The binder, an antibody Fv, covers a mostly helical surface of a GED domain-containing protein from the TACK group. The site is a patch of leucines ringed by charged side chains, flanked by the N-terminal loop and a lysine-bearing loop.

Target sequence: MAEEAPQATRRGQLEEARRALELALRELEEYRKDRETLRLRDACEKGWLAALLATDVLLAKHGFKKPESYAERRTLLRELEKKVPETAELGLRDRFGARGYYLHILGYHEGSLKDEEVAEELEKVKKYVEDVEKLLET

Starting design: VH: QVQLVQSGAEVKKPGASVKVSCKASGYTFRKYITHWVRQAPGQGLEWMGYIWAMIRVTKYNEKFKGKATMTSDTSASTAYMELSSLRSDDTAVYYCARSDYNSHALDYWGQGTTVTVSS VL: DIVMTQSPSTLSASVGDRVTITCKASQSVDDDLAWYQQKPGKAPKLLISDATSLQSGVPSRFSGSGSGTEFTLTISSLQPDDFATYFCQQEESLPLTFGQGTKLEIK

Co-folded model of the target and the binder:
């Protein structure tokens, strides 16, 4: 049998997004046990990373160049809507933007989210990653 | 100033093992990927694998699975690579180097650790 | 694995010359290509990432071009400090792979 394709793509695989989300959820659970404030911030950081990684995989599938900023990712998602209207129907661009504000700005940098709010945001990341996974299968 | 400082040269006999360290400074270690690259005497560069501490992902070049074990200690900002069951053809300079997650260009390198395996 | 092939293997040149080193990939790597300079006994130094992006602190006489499967590194006016071995590396897929190197020697 010929050797299969390489283990990873140029921007990683959706597996890395799922791993980041898994770790975010684990840190939230550990916070609920020990109440260490830094665990919530770390959970938010990893949740945001999961959204970033999933977005970058989707953009790479459609031939877009590597994004280097939040603003660039939003711009490329808008361009993707022209190629794949389903991404607009799913609201991926706005959902990505909101995760940046809540998880990155409020959660990680300001530390102003409560654990219930972090749990809600991570569930939204989970759905985002699942929707990206479905788009990658088509 | 970004810096990667590796442990010193090692001379080992066949069958032994060696653990090379790579201490990072000047940046947030867990946010970057640390790669290991070897260079046998007079030869080119060969990627061995990487570790990304933030999400606890390790990737190996299939050629080095079972030979190399990559770990890290985020609290010490240090990456490690252990080579087992050393043979003479494991004689090389071993480098650590970093990249971000989105680009695997290696923008900063350690000074290299020479591992010599002889009987 | 993506095989990276450099040419020439050795290049002799004089100070002031314009030199070009070529790197060919066995399959498309888009713009995901880096160039490194290595001097004897030293670690490689990143010169260019993403085929064309010059790293901070690298002299402007270095430039990169190409996409897909063929890439070039150009030194517009060779300086004494530029005699070294140069490697390309694809960043597109794992395992990461390097070209075999091009030794740039003084003529």

Binder residues carry H: or L: for the heavy or light chain and are numbered sequentially along each; residues without a prefix are the target's. Every structure and outcome here is computed, and none is confirmed by experiment. Each variant is made from and compared with the parent, the best design so far.

Carrying H:I55V + H:N102L + L:L94M, the binder is predicted to bind far worse than the parent. In the parent, H:Ile55 lies against Glu16 and Ala20, H:Asn102 hydrogen bonds to the Pro67 backbone, and L:Leu94 grazes the N-terminal loop. Valine offers less packing surface and a leucine side chain cannot hydrogen bond. Either may matter, but the variant has no reliable placement to inspect.

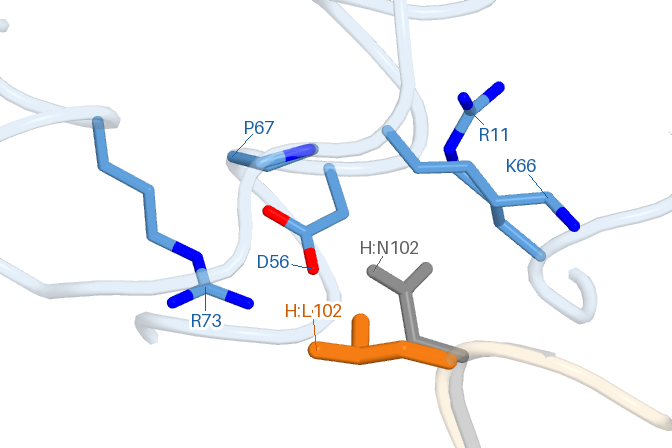
H:N102L laid onto the parent's pose, with the old side chain gray, the new one orange, and target residues including Asp56 and Pro67 blue. These views use one predicted model apiece and draw its polar contacts as dashes; the description keeps to bonds found in a majority of the models.

The predicted effect of H:Y101M + L:S93G on binding, judged against the parent, is a large reduction. H:Tyr101 rests on Leu53 and hydrogen bonds to Arg73, while L:Ser93 only brushes Ala8. The variant's position is uncertain. Losing the tyrosine's ring and hydroxyl is the likelier cause, though glycine could also loosen CDR-L3.

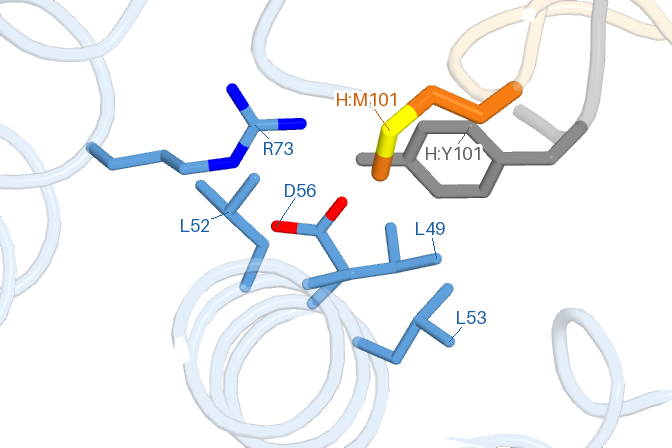
H:Y101M with the target's Leu49, Leu53 and Arg73.

For L:D31W + L:D32E, the predicted call is reduced binding. L:Glu32 preserves the aspartate's salt bridges to Arg10 and Lys66, but L:Trp31 gives up the bridge to Lys65 and finds no lasting contact in return. That lost charge pair may explain the drop.

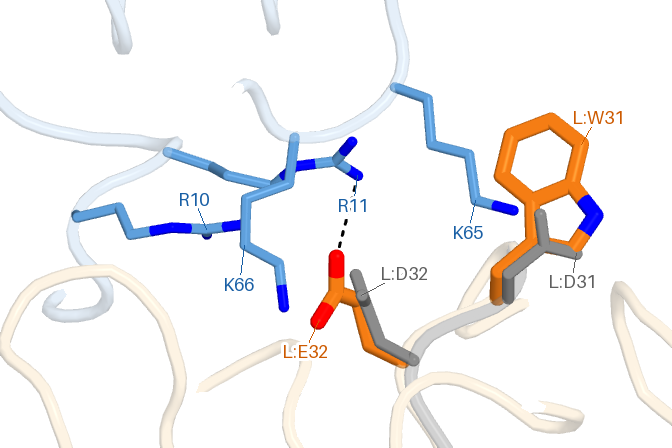
L:D31W + L:D32E with the target's Arg10, Lys65 and Lys66.

Carrying H:I55Q + H:R56M + L:E91D, the binder is expected to bind much worse than the parent. No dependable complex emerges. Glutamine puts a polar group at a packing position, methionine replaces an arginine lying on Leu23, and aspartate shortens the acid that reaches Lys66. Their effects cannot be separated.

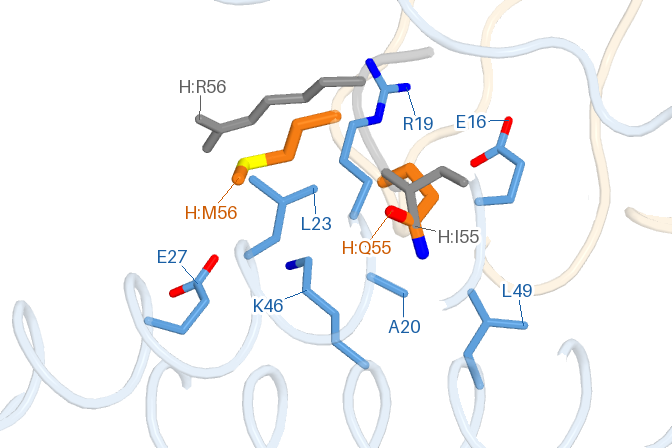
H:I55Q + H:R56M with the target's Glu16, Ala20 and Leu23.

The computed effect of H:W52R + H:N102H on binding is a steep reduction from the parent. H:Trp52 covers Leu49 and Leu53, so arginine would bring a charge onto a hydrophobic surface. Histidine may also fail to reproduce the asparagine's bond to Pro67. Both are inferences, since the variant cannot be placed with confidence.

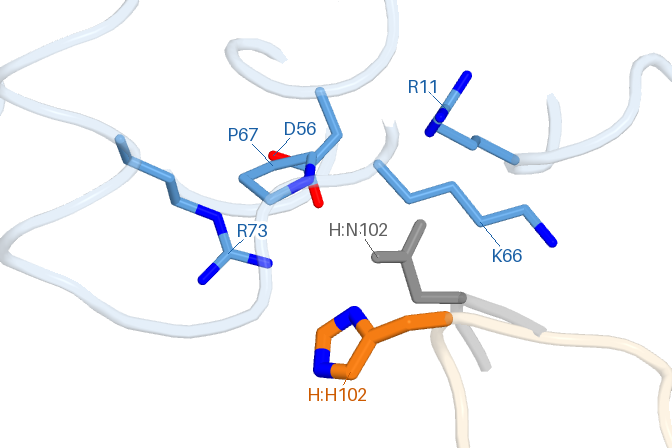
H:N102H laid onto the parent's pose, with the target's Asp56, Pro67 and Arg73.

With H:I55F + H:N102Q, the prediction is greatly reduced binding. The binder has no trustworthy position on the target. Phenylalanine may be too bulky for the isoleucine's place beside Ala20, and glutamine, though still an amide, may overshoot the Pro67 backbone.

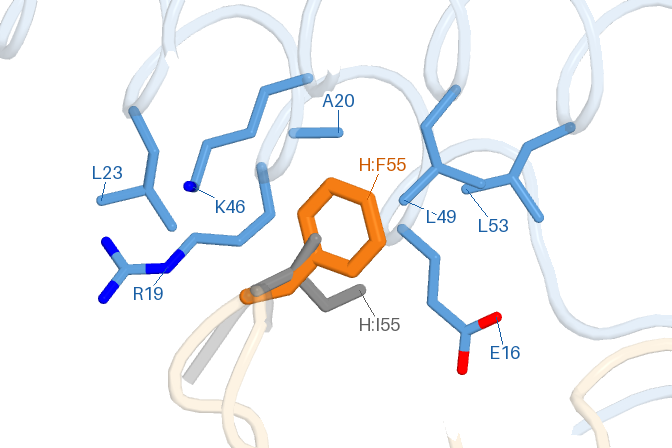
H:I55F laid onto the parent's pose, with the target's Glu16, Arg19 and Ala20.

Carrying H:I55F + H:R56K + L:L94M, the binder is modelled as binding far worse than the parent. Its contacts are unresolved. Lysine retains the positive charge that sits near Arg26 in the parent, and methionine replaces a leucine that hardly meets the target. As both are fairly conservative edits, suspicion falls on the phenylalanine.

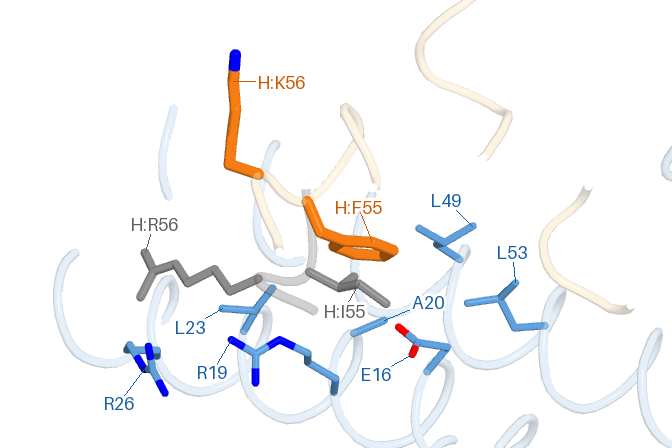
H:I55F + H:R56K with the target's Ala20, Leu23 and Arg26.

Judged against the parent, the predicted effect of H:I55D + H:Y101G + L:L94W is a large loss of binding. Aspartate would put a negative charge beside Glu16, glycine removes the side chain that meets Leu53 and Arg73, and tryptophan adds bulk by the N-terminal loop. Any of these could contribute, and there is no credible complex to decide among them.

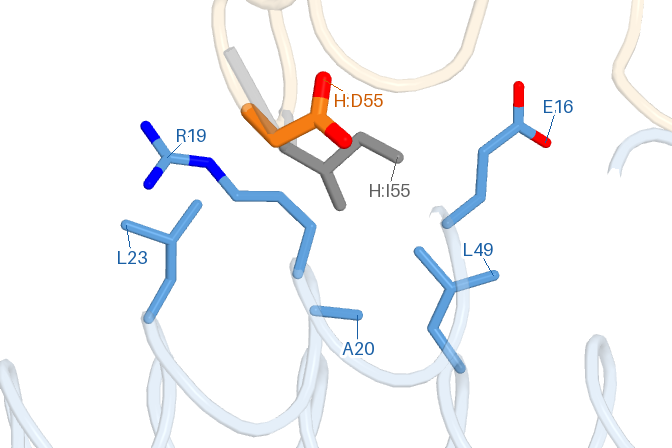
H:I55D laid onto the parent's pose, with the target's Glu16, Arg19 and Ala20.

For H:R56E + H:H104Y + L:L94F, the predicted call is enhanced binding. H:Glu56 still lies on Leu23, and trades the arginine's like-charge encounter with Arg26 for salt bridges to Arg19 and Arg26. H:Tyr104 and L:Phe94 replace residues that only skim the target; both settle against Thr9, and L:Phe94 adds a backbone-to-backbone hydrogen bond with Gln7. Charge matching and aromatic packing plausibly both help. This variant becomes the parent.

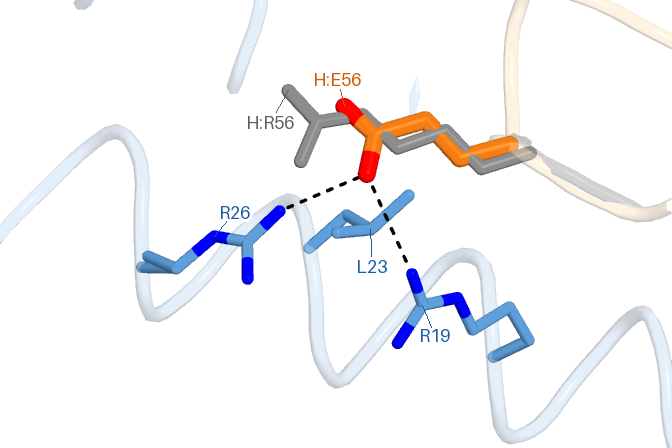
H:R56E with the target's Arg19, Leu23 and Arg26.

Carrying H:K31R + L:S93L, the binder is predicted to bind about as well as the parent. H:Arg31 keeps the salt bridge to Glu45 and adds packing and a hydrogen bond with Tyr108. L:Leu93 extends the serine's contact with Pro6 to include Ala8. The contacts do not explain why these additions bring no clear gain, and neither edit is kept.

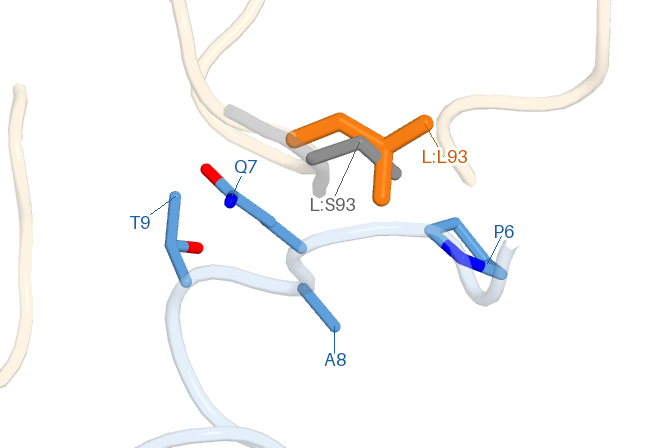
L:S93L with the target's Pro6 and Ala8.

The modelled effect of H:E56I + H:V57H + L:L96Q on binding, relative to the parent, is a reduction. H:Ile56 stays on Leu23 and makes a backbone hydrogen bond to Arg19, but the salt bridges are gone. H:His57 meets Glu15 and hydrogen bonds to Glu16, where valine leans on Arg19, and L:Gln96 loses a faint contact with Thr9. Elsewhere, H:Tyr104 no longer packs against Thr9, and the backbone bonds of L:Glu91 and L:Glu92 to it disappear. These losses probably outweigh new contacts with Lys46, Arg19 and Arg10.

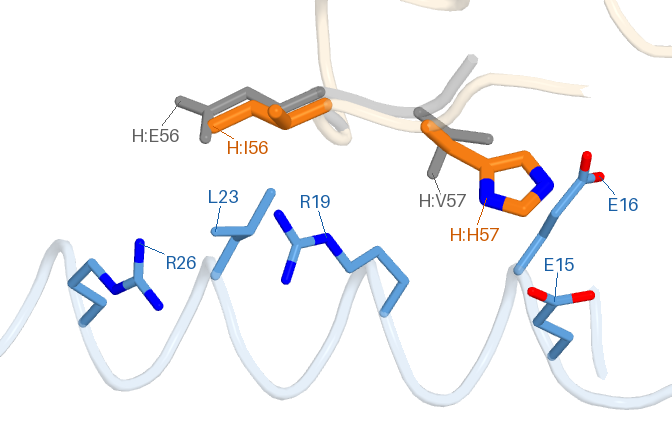
H:E56I + H:V57H with the target's Glu16, Arg19 and Arg26.

With H:N102D + L:Q27L, the prediction is weaker binding. H:Asp102 exchanges the Pro67 bond for a backbone hydrogen bond to Lys66 and a salt bridge with Arg73, while L:Leu27 largely loses the glutamine's contact with Pro6. H:Arg30 gains a bridge to Asp42, but L:Asp50 now sits near the like-charged Glu68. An aspartate side chain cannot donate a hydrogen bond as asparagine does, which may be part of the cost.

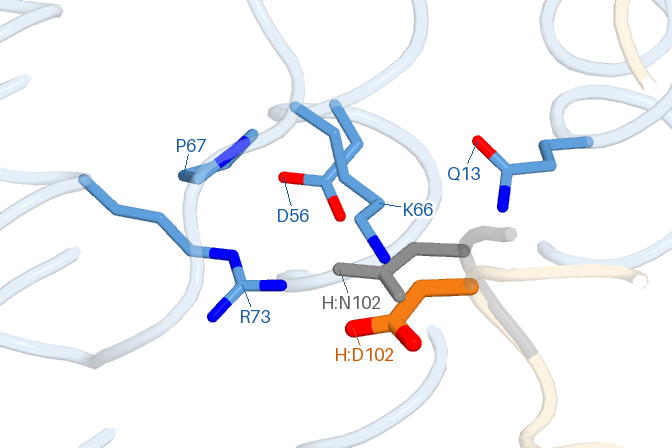
H:N102D with the target's Lys66, Pro67 and Arg73.

Carrying H:Y50W + L:S93N, the binder is expected to bind worse than the parent. H:Trp50 lacks the tyrosine's hydroxyl and loses the hydrogen bond to Glu16. L:Asn93 leaves Pro6 for Ala8 and hydrogen bonds to Thr9, yet L:Glu91 and L:Glu92 lose their backbone bonds to Thr9, and H:Tyr104 shifts to Arg10. Either the missing Glu16 bond or this rearrangement could be responsible.

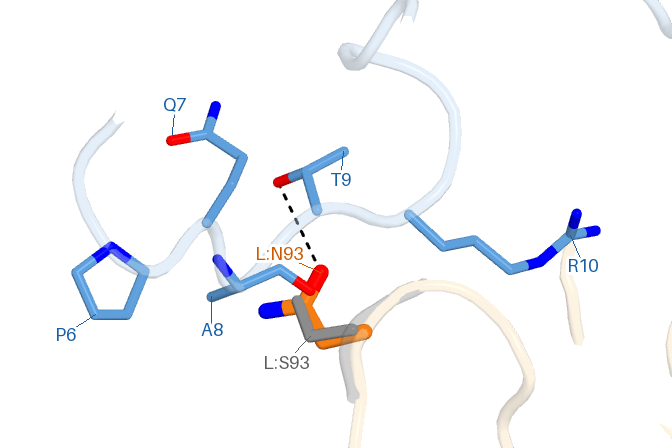
L:S93N with the target's Pro6, Ala8 and Thr9.

The predicted effect of H:V57S + L:S93Y on binding, judged against the parent, is an improvement. H:Ser57 swaps the valine's packing against Arg19 for a hydrogen bond to Glu16, and L:Tyr93 covers Ala8 as well as Pro6. H:Asn102 also closes on Asp56, and H:Ser103 on Lys66. H:His57 and L:Leu93 make similar contacts in variants that do not improve, so a compact donor or a flat ring may fit better, though neither is tested alone. Both edits are kept.

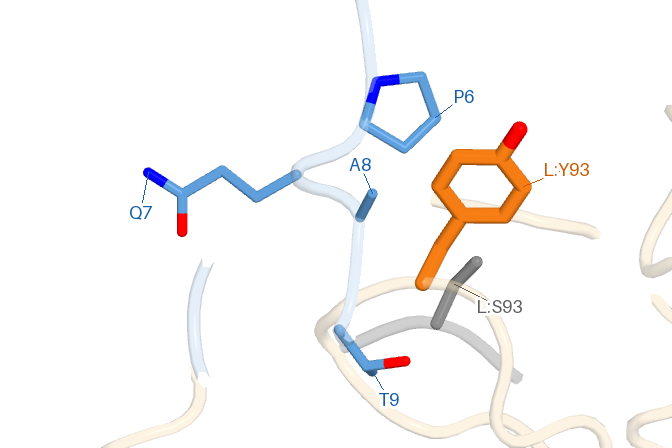
L:S93Y with the target's Pro6 and Ala8.

The best design overall carries H:R56E + H:V57S + H:H104Y + L:S93Y + L:L94F and is predicted to bind far better than the starting design.

Final design: VH: QVQLVQSGAEVKKPGASVKVSCKASGYTFRKYITHWVRQAPGQGLEWMGYIWAMIESTKYNEKFKGKATMTSDTSASTAYMELSSLRSDDTAVYYCARSDYNSYALDYWGQGTTVTVSS VL: DIVMTQSPSTLSASVGDRVTITCKASQSVDDDLAWYQQKPGKAPKLLISDATSLQSGVPSRFSGSGSGTEFTLTISSLQPDDFATYFCQQEEYFPLTFGQGTKLEIK

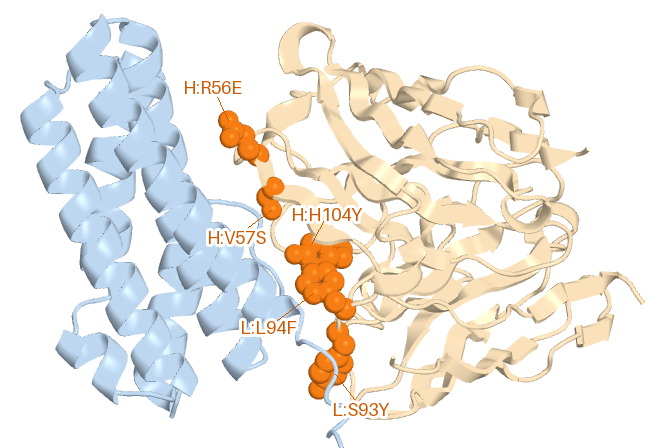
The final complex, with the target pale blue, the binder pale orange, and side chains that differ from the start as orange spheres.

On this target, the predictions favor a hydrophobic center: H:Trp52 and H:Tyr101 over Leu49 and Leu53, H:Met54 on Leu49, and H:Ile55 against Ala20. Around it they favor complementary charges, with H:Glu56 facing Arg19, H:Arg30 and H:Lys31 facing Glu45, and L:Asp32, L:Asp50 and L:Glu91 surrounding Lys66. The hydroxyls of H:Tyr50 and H:Ser57 appear to suit Glu16, and the neutral amide of H:Asn102 to suit Asp56 and the Pro67 backbone. Along the N-terminal loop, the preferred design uses aromatic rings at H:Tyr104, L:Tyr93 and L:Phe94, supported by backbone hydrogen bonds to Gln7 and Thr9.

Because edits always come in groups, advice on single positions is inferred. The predictions most strongly disfavor variants that replace H:Trp52, H:Ile55 or H:Tyr101. They also argue against replacing H:Asn102 or H:Tyr50, removing acids that face the target's basic residues, and disturbing the contacts around Thr9.